# Tuning an antibody Fv against S-adenosylmethionine tRNA ribosyltransferase

The surface this antibody covers spans a positively charged helix near the target's N-terminus, a second helix carrying both charges, and a neighbouring strand and proline-containing loop. The target is S-adenosylmethionine tRNA ribosyltransferase from Alphaproteobacteria, possibly a single domain of it.

Target sequence: MTEAKDLRGQLRAEILALTAARGPGKSICPSEAARAVRPEDWNRFMTETRRVAVQMAEAGEIEILRKGKPIAPDEVRGVIRLRRPVTGL

Starting Fv: VH: QITLKESGPTLVKPTQTLTLTCTVSGFSLTRNAVNWIRQPPGKALEWLGVINVSGLTAYNAAFMSRLTITKDNSKNQVVLTMNNMDPVDTATYYCARTAPNSYSNRFDYWGQGTLVTVSS VL: DIQMTQSPSSLSASVGDRVTITCKASQDIRFDVAWYQQKPGKAPKLLIYQASDLETGVPDRFSGSGYGTDFTFTISSLQPEDIATYFCQQTYYKPFTFGQGTKLEIK

Computed backbone of the complex, before any changes:
């Protein structure tokens, strides 16, 4: 349990750092965060990474994009990107 | 210090539209999501929906055909509109904040609730 | 929807007793469970989140544990002010669903 909570916390911290570094209006792929945290087996954790992203979007820390448009966290499917909120302030 | 307070009518007739306003204080709607939850008398809580910081909504599918949640960030208000009310919708309605800096969907502050009775 | 099934529905115990309440989820929800206290006529109060993390300001006689589908909430030494209904919430997947509650009384 502690390891799973640590992973979730690490993924959140990395998403925040990467989206901040990318800059306003620009986005990242969720795999960038997974690779930063788990470089050797990141693809095994993509479901968890996407789940962390959904939770962060629910809390308002990021936006989730599909085909360049913000989508609701419960509409997440397919290829998505993540960024800091830029609208709806 | 952090507060949420529900206001609106306490009695609604069947088929009418319910409108409830949640007024918040001590936190900003630009940085916090707000949820609506109801509790029918003697029954479990039911999550109705949420509006996030960007104004995007998600609804419980059981209610989504007749629910709308909107907000006004400058007025610190979140509004629930529920169409076509029925006696089974009699419940205490709460608004609640999603805890900030959270990767869990827990509700850390709740309003006191308002009982809405639906009857002829 | 994920169903949360609590047991027992009601419980009577003495001051100082150890009290245990359980929730079972209808599917694996990892550690995504919160526990709330609700006193009559009042809004719920958050006690525990992520199965075992204590919310700020909550006394440490309250605790939680579990992973997957089976979750436990414990009061290590029951106090008179702990009379309330307690319920779990899964925080894993929308719609967020709640247990039916356990009414706790002091003998």
């Amino acid at each position: 349990m502690t390891e799973a909570k640590d992973l979730r916390g690490q993924l959140r911290a990395e998403i925040l750092a990467l989206t901040a570094a990318r800059g306003p209006g620009k986005s990242i792929c969720p795999s960038e965060a997974a690779r930063a945290v788990r470089p050797e087996d990141w693809n095994r954790f993509m479901t968890e990474t996407r789940r962390v992203a959904v939770q962060m979007a629910e809390a308002g820390e990021i936006e989730i994009l599909r085909k360049g448009k913000p989508i609701a966290p419960d509409e997440v499917r397919g290829v998505i990107r993540l960024r800091r909120p830029v609208t709806g302030l | 210090q952090i507060t949420l307070k529900e206001s609106g009518p306490t009695l609604v007739k069947p088929t009418q539209t319910l409108t409830l306003t949640c007024t918040v204080s001590g936190f900003s709607l630009t940085r916090n999501a707000v949820n609506w939850i109801r509790q029918p008398p003697g029954k479990a809580l039911e999550w109705l929906g949420v509006i996030n910081v960007s104004g995007l909504t998600a609804y419980n599918a059981a209610f989504m055909s007749r629910l709308t949640i909107t907000k006004d960030n400058s007025k610190n208000q979140v509004v629930l509109t529920m169409n076509n009310m029925d006696p089974v919708d009699t419940a205490t309605y709460y608004c609640a904040r999603t805890a900030p800096n959270s990767y869990s969907n827990r509700f850390d502050y709740w309003g006191q609730g308002t009982l809405v009775t639906v009857s002829s | 929807d994920i169903q949360m099934t609590q047991s027992p529905s009601s419980l009577s115990a003495s001051v100082g007793d150890r009290v245990t309440i359980t929730c079972k989820a209808s599917q694996d929800i990892r550690f995504d469970v919160a526990w709330y206290q609700q006193k009559p006529g009042k809004a719920p109060k958050l006690l525990i989140y992520q199965a075992s993390d204590l919310e700020t300001g909550v006394p440490d006689r309250f605790s939680g544990s579990g992973y997957g589908t089976d979750f436990t909430f414990t009061i290590s030494s029951l106090q008179p002010e702990d009379i309330a209904t307690y319920f779990c919430q899964q925080t894993y997947y929308k719609p967020f669903t709640f247990g039916q509650g356990t009414k706790l009384e002091i003998k």

Every structure here, and every gain, loss or tie, is computed rather than measured. Binder residues are marked HC (heavy chain) or LC (light chain) and numbered sequentially along each chain, without an antibody numbering scheme. Unmarked residues belong to the target. Each step applies its swaps to the baseline, the best design so far.

## Step 1: HC L56F/T57A

Q: In CDR-H2, HC Leu56 grazes Ile71 and Ala72, and HC Thr57 grazes Ala72. How is HC L56F/T57A expected to bind relative to the baseline?

A: Likely comparably, so the baseline stands. HC Phe56 lies against Pro70, Ile71 and Ala72, HC Ala57 makes no lasting contact, and framework residue LC Tyr67 picks up Ala4. Extra packing does not guarantee a better design.

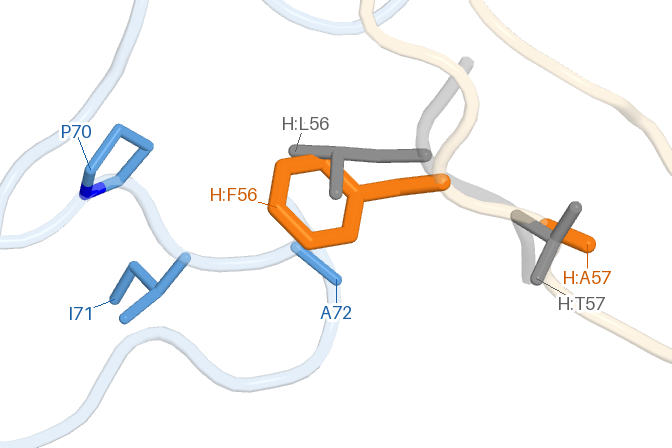
HC L56F/T57A beside Pro70, Ile71 and Ala72, with old side chains gray, new ones orange and target residues blue. Here and below, any dashes link polar atoms that lie close in one sampled model; a bond that most other predictions lack is treated as absent in the text.

## Step 2: HC A58Y/LC F31V

Q: HC Ala58 brushes Asp74, while LC Phe31 in CDR-L1 rests on Met1, Ala4, Lys5 and Arg8. Is the binder improved by HC A58Y/LC F31V?

A: It appears not; predicted binding worsens, and both swaps are dropped. The complex cannot be modelled reliably. Valine may be too short to cover the helix, though the bulky tyrosine could also be responsible.

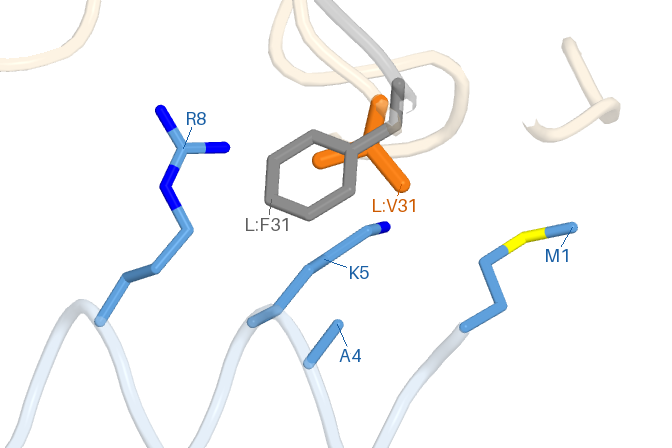
LC F31V beside Met1, Ala4, Lys5 and Arg8.

## Step 3: HC N52H/LC F31Q

Q: HC Asn52 in CDR-H2 lightly touches Ala57, Glu58 and Pro73, and LC Phe31 covers the N-terminal helix. Does the HC N52H/LC F31Q variant retain less predicted affinity than the baseline?

A: Yes, it is predicted to retain less and is set aside. Its placement on the target is uncertain. Flexible, polar glutamine plausibly replaces a flat ring poorly, but its effect cannot be separated from the histidine's.

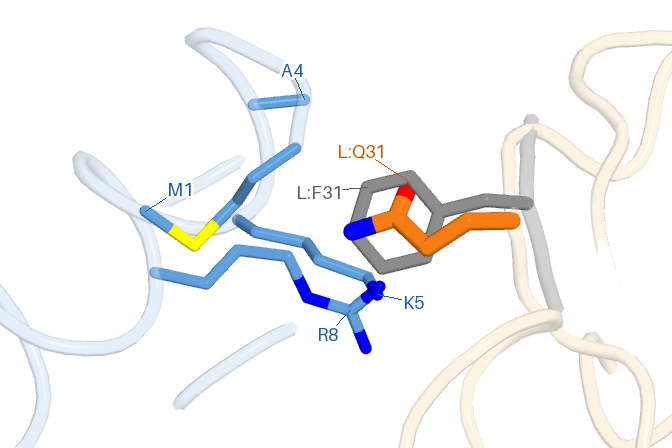
LC F31Q with Met1, Ala4, Lys5 and Arg8.

## Step 4: LC F31Y/Y92A

Q: LC Phe31 sits on the N-terminal helix, and LC Tyr92 in CDR-L3 meets Arg51 through packing and a backbone hydrogen bond. Does LC F31Y/Y92A raise, lower or preserve binding?

A: It lowers predicted binding, leaving the baseline in place. No dependable structure emerges. Alanine removes the ring that lies against Arg51, and the hydroxyl added at LC position 31 may carry its own cost.

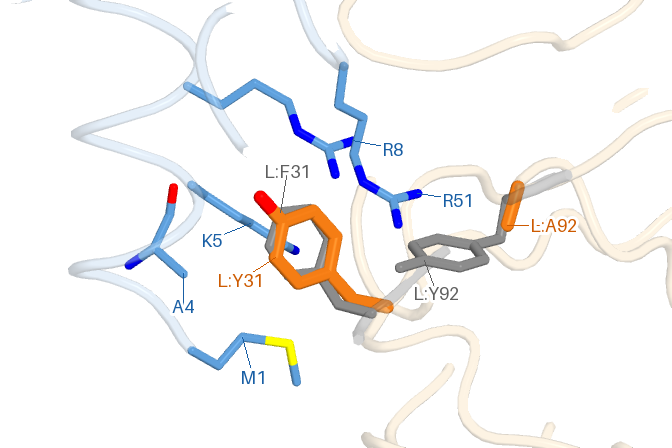
LC F31Y/Y92A with Met1, Ala4, Lys5, Arg8 and Arg51.

## Step 5: HC Y103L

Q: HC Tyr103 in CDR-H3 spans both helices, touching Arg8, Gly9, Arg12 and Gln55, with a backbone hydrogen bond to Gln55. What binding outcome is expected for HC Y103L?

A: Likely an improvement, and this becomes the baseline. HC Leu103 trades Gly9 for Val52 while keeping the other contacts, including the hydrogen bond. A compact, branched hydrophobe probably fits between the helices better than the long aromatic side chain.

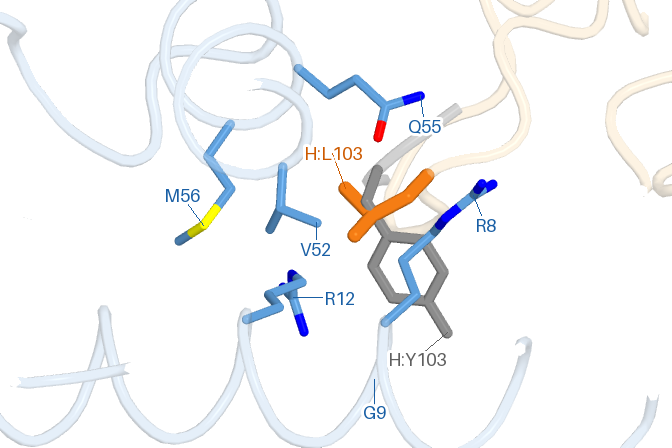
HC Y103L among Arg8, Gly9, Arg12, Val52, Gln55 and Met56.

## Step 6: LC F31Y

Q: LC Phe31 still lies against Met1, Ala4, Lys5 and Arg8. Is the binder improved by LC F31Y alone?

A: It appears not; modelled binding weakens, so phenylalanine stays. LC Tyr31 gains a hydrogen bond to Arg8 and keeps the helix packing but loses Met1. The new bond may not repay that loss and the cost of drawing a hydroxyl out of water.

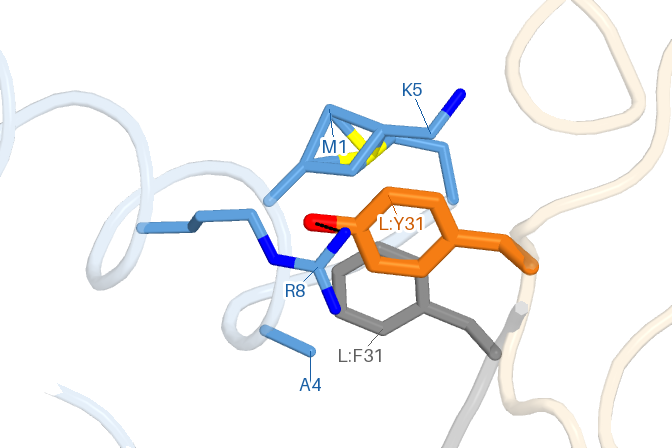
LC F31Y near Met1, Ala4, Lys5 and Arg8.

## Step 7: LC F31S/A51K

Q: LC Ala51 in CDR-L2 touches Met1, as does LC Phe31 from its seat on the helix. Does the LC F31S/A51K variant retain less predicted affinity than the baseline?

A: Yes, it is predicted to retain far less and is discarded. With no trustworthy model of the complex, the cause is open. Serine offers little packing surface, and lysine may crowd Met1 while bringing positive charge toward an already basic helix.

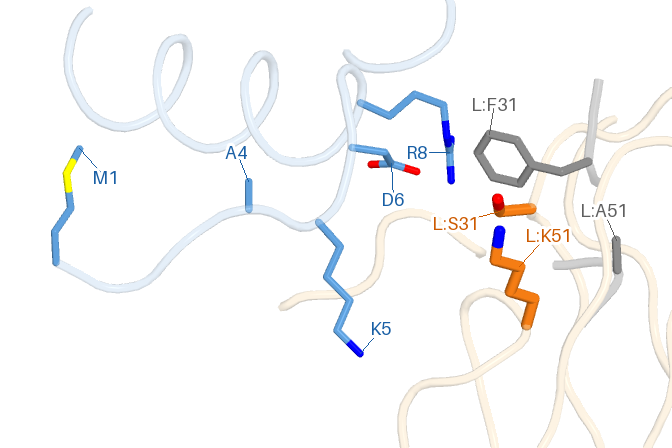
LC F31S/A51K with Met1, Ala4, Lys5, Asp6 and Arg8.

## Step 8: LC Q50E/D53W

Q: CDR-L2 holds Lys5 through a backbone hydrogen bond involving LC Gln50 and a salt bridge from LC Asp53. Does LC Q50E/D53W raise, lower or preserve binding?

A: It sharply lowers computed binding, and the baseline holds. The new contacts cannot be assigned with confidence. Tryptophan cannot form the salt bridge, and an acid at LC position 50 apparently fails to compensate.

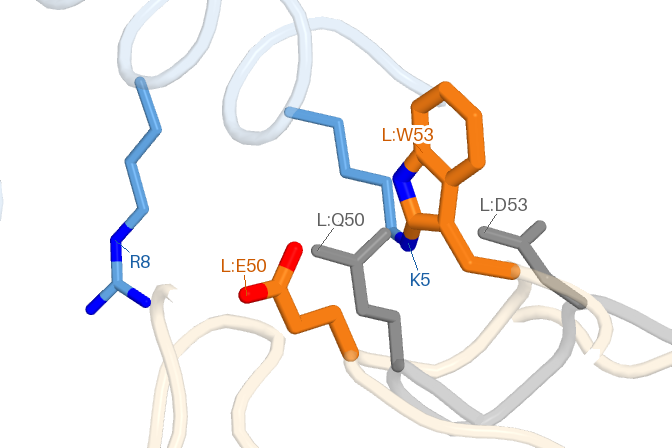
LC Q50E/D53W beside Lys5 and Arg8.

## Step 9: HC T57N

Q: In the current baseline, HC Thr57 only skims Asp74. How is HC T57N expected to bind by comparison?

A: Likely about the same, so threonine remains. HC Asn57 makes only glancing contact with Ala72 and Asp74. Together with step 1, this suggests a peripheral position where the side chain matters little.

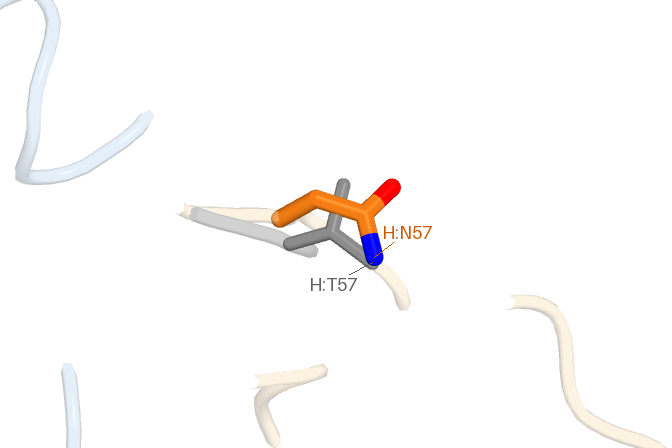
HC T57N, with no target residue near enough to be drawn.

## Step 10: HC N52L/S54K

Q: HC Asn52 now rests against Glu58. HC Ser54, hydrogen-bonded to Glu63 in the starting model, has no stable partner in this baseline. Is the binder improved by HC N52L/S54K?

A: It appears so; predicted binding strengthens, and both swaps enter the baseline. HC Leu52 keeps the packing against Glu58, and HC Lys54 forms a salt bridge with Glu63 on the strand. Lysine's reach and charge offer one explanation, but leucine may also suit the aliphatic stem of Glu58.

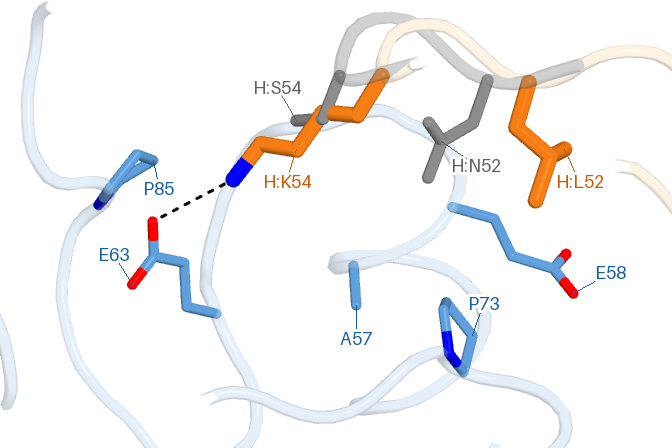
HC N52L/S54K with Ala57, Glu58, Glu63, Pro73 and Pro85.

## Step 11: HC L52F

Q: HC Leu52 leans on Glu58. Does the HC L52F variant retain less predicted affinity than the baseline?

A: No, it is expected to retain about the same, and leucine is kept. HC Phe52 also lies against Glu58, while elsewhere LC Arg30 comes near the similarly charged Arg51. The larger ring finds no new partner, which may explain the tie.

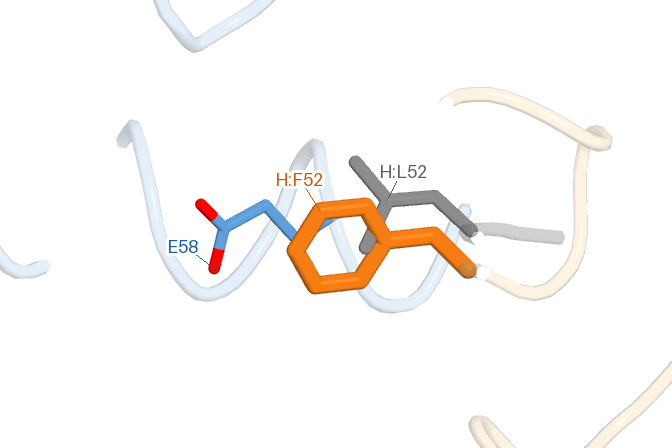
HC L52F next to Glu58.

## Step 12: HC A33N/L56Y

Q: HC Ala33 in CDR-H1 has no lasting target contact, and HC Leu56 sits against Ala72. Does HC A33N/L56Y raise, lower or preserve binding?

A: It raises predicted binding, and both swaps are carried forward. HC Asn33 hydrogen-bonds to the backbone of Glu58, and HC Tyr56 covers Ala72 and Pro73. HC Leu52 also gains packing with Pro73 and HC Ala58 with Asp74, while HC Leu103 loses a contact with Met56.

The new hydrogen bond and the ring against proline could both help. Neither swap is tested alone, and step 1 cautions against assuming that any aromatic at HC position 56 is enough.

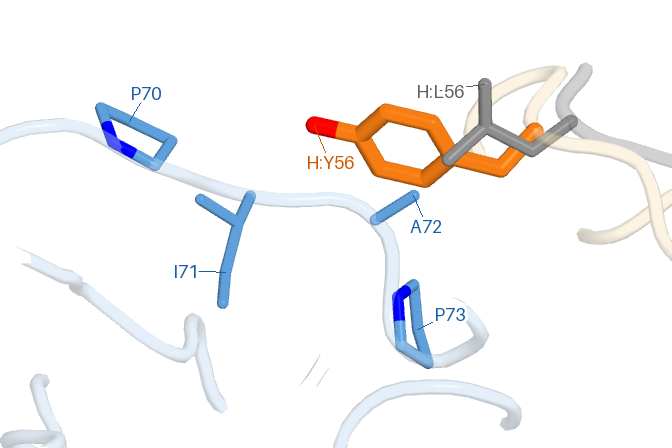
HC L56Y beside Pro70, Ile71, Ala72 and Pro73.

## Step 13: LC D32S/S52V

Q: LC Asp32 in CDR-L1 forms salt bridges with Arg8 and Arg51, and LC Ser52 in CDR-L2 hydrogen-bonds to Lys5. What binding outcome is expected for LC D32S/S52V?

A: Likely a severe impairment, so neither swap is kept. LC Ser32 scarcely reaches Arg51, and LC Val52 rests on Met1 instead of bonding to Lys5. HC Leu103 gains a backbone hydrogen bond to Arg8 and LC Gln50 packs against Lys5, without rescuing the design. Removing the acid between the arginines is a plausible cause, though the lost serine bond may contribute.

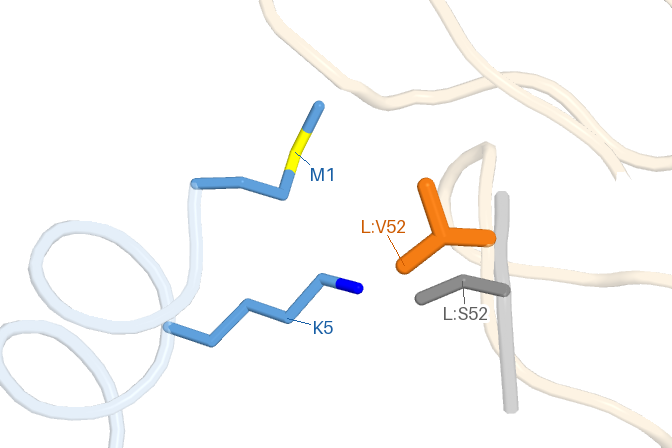
LC S52V with Met1 and Lys5.

## Step 14: LC K94V

Q: LC Lys94 in CDR-L3 makes a salt bridge with Glu58. Is the binder improved by LC K94V?

A: It appears not; predicted binding worsens greatly, and lysine stays. LC Val94 has no consistent contact with the target. New packing of LC Ala51 against Met1 and LC Tyr67 against Ala4 does not make up the difference. This lone swap points to the charge pair as an anchor.

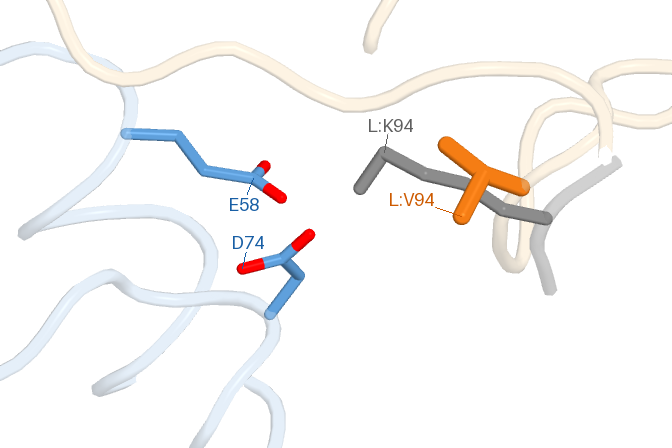
LC K94V near Glu58 and Asp74.

## Step 15: LC D53R

Q: LC Asp53 pairs with Lys5 in a salt bridge. Does the LC D53R variant retain less predicted affinity than the baseline?

A: Yes, it is computed to retain less, so aspartate remains. LC Arg53 puts a positive charge beside Lys5, probably turning attraction into repulsion. This agrees with step 8, where the same acid is removed.

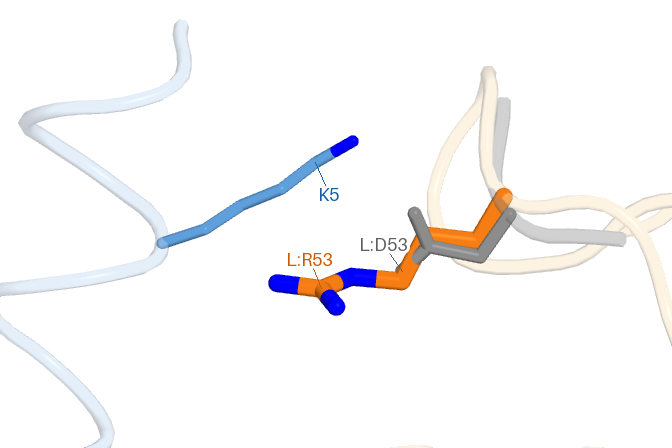
LC D53R beside Lys5.

## The resulting design

The best design overall comes from step 12 and carries HC A33N/N52L/S54K/L56Y/Y103L with an unchanged light chain. It is predicted to bind far better than the start, and its interface is modelled with confidence.

Final Fv: VH: QITLKESGPTLVKPTQTLTLTCTVSGFSLTRNNVNWIRQPPGKALEWLGVILVKGYTAYNAAFMSRLTITKDNSKNQVVLTMNNMDPVDTATYYCARTAPNSLSNRFDYWGQGTLVTVSS VL: DIQMTQSPSSLSASVGDRVTITCKASQDIRFDVAWYQQKPGKAPKLLIYQASDLETGVPDRFSGSGYGTDFTFTISSLQPEDIATYFCQQTYYKPFTFGQGTKLEIK

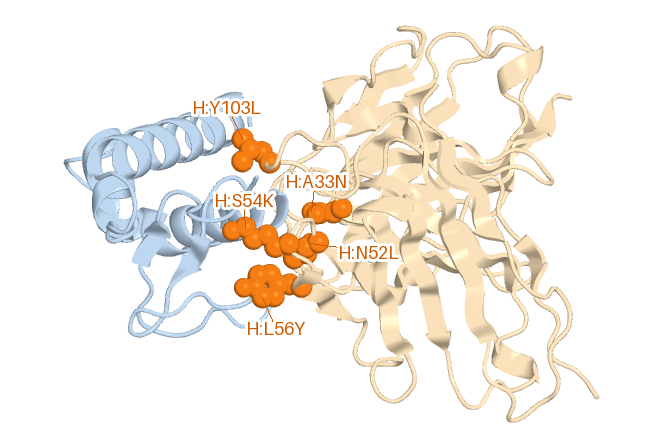
The whole final complex, with the target pale blue, the binder pale orange and side chains that differ from the start as orange spheres.

## What this target wants from a binder

The predictions favor matched charges on the light chain: LC Asp32 between Arg8 and Arg51, LC Asp53 facing Lys5, and LC Lys94 facing Glu58. They also favor a plain aromatic ring, LC Phe31, on the N-terminal helix. LC Gln50 and LC Ser52 at Lys5, and LC Tyr92 at Arg51, look worth keeping, although each is changed only alongside another swap.

On the heavy chain, the predictions favor the branched hydrophobe HC Leu103 between the helices. HC Leu52 with HC Lys54 is favored as a pair, though the Glu63 salt bridge is not among the final model's contacts. So is the hydrogen-bonding HC Asn33 with the aromatic HC Tyr56 on the proline-containing loop. HC position 57 appears tolerant, and HC position 52 accepts leucine or phenylalanine.

The predictions argue against breaking the light chain's salt bridges, placing positive charge near Lys5, or making LC Phe31 smaller or more polar, even by a single hydroxyl.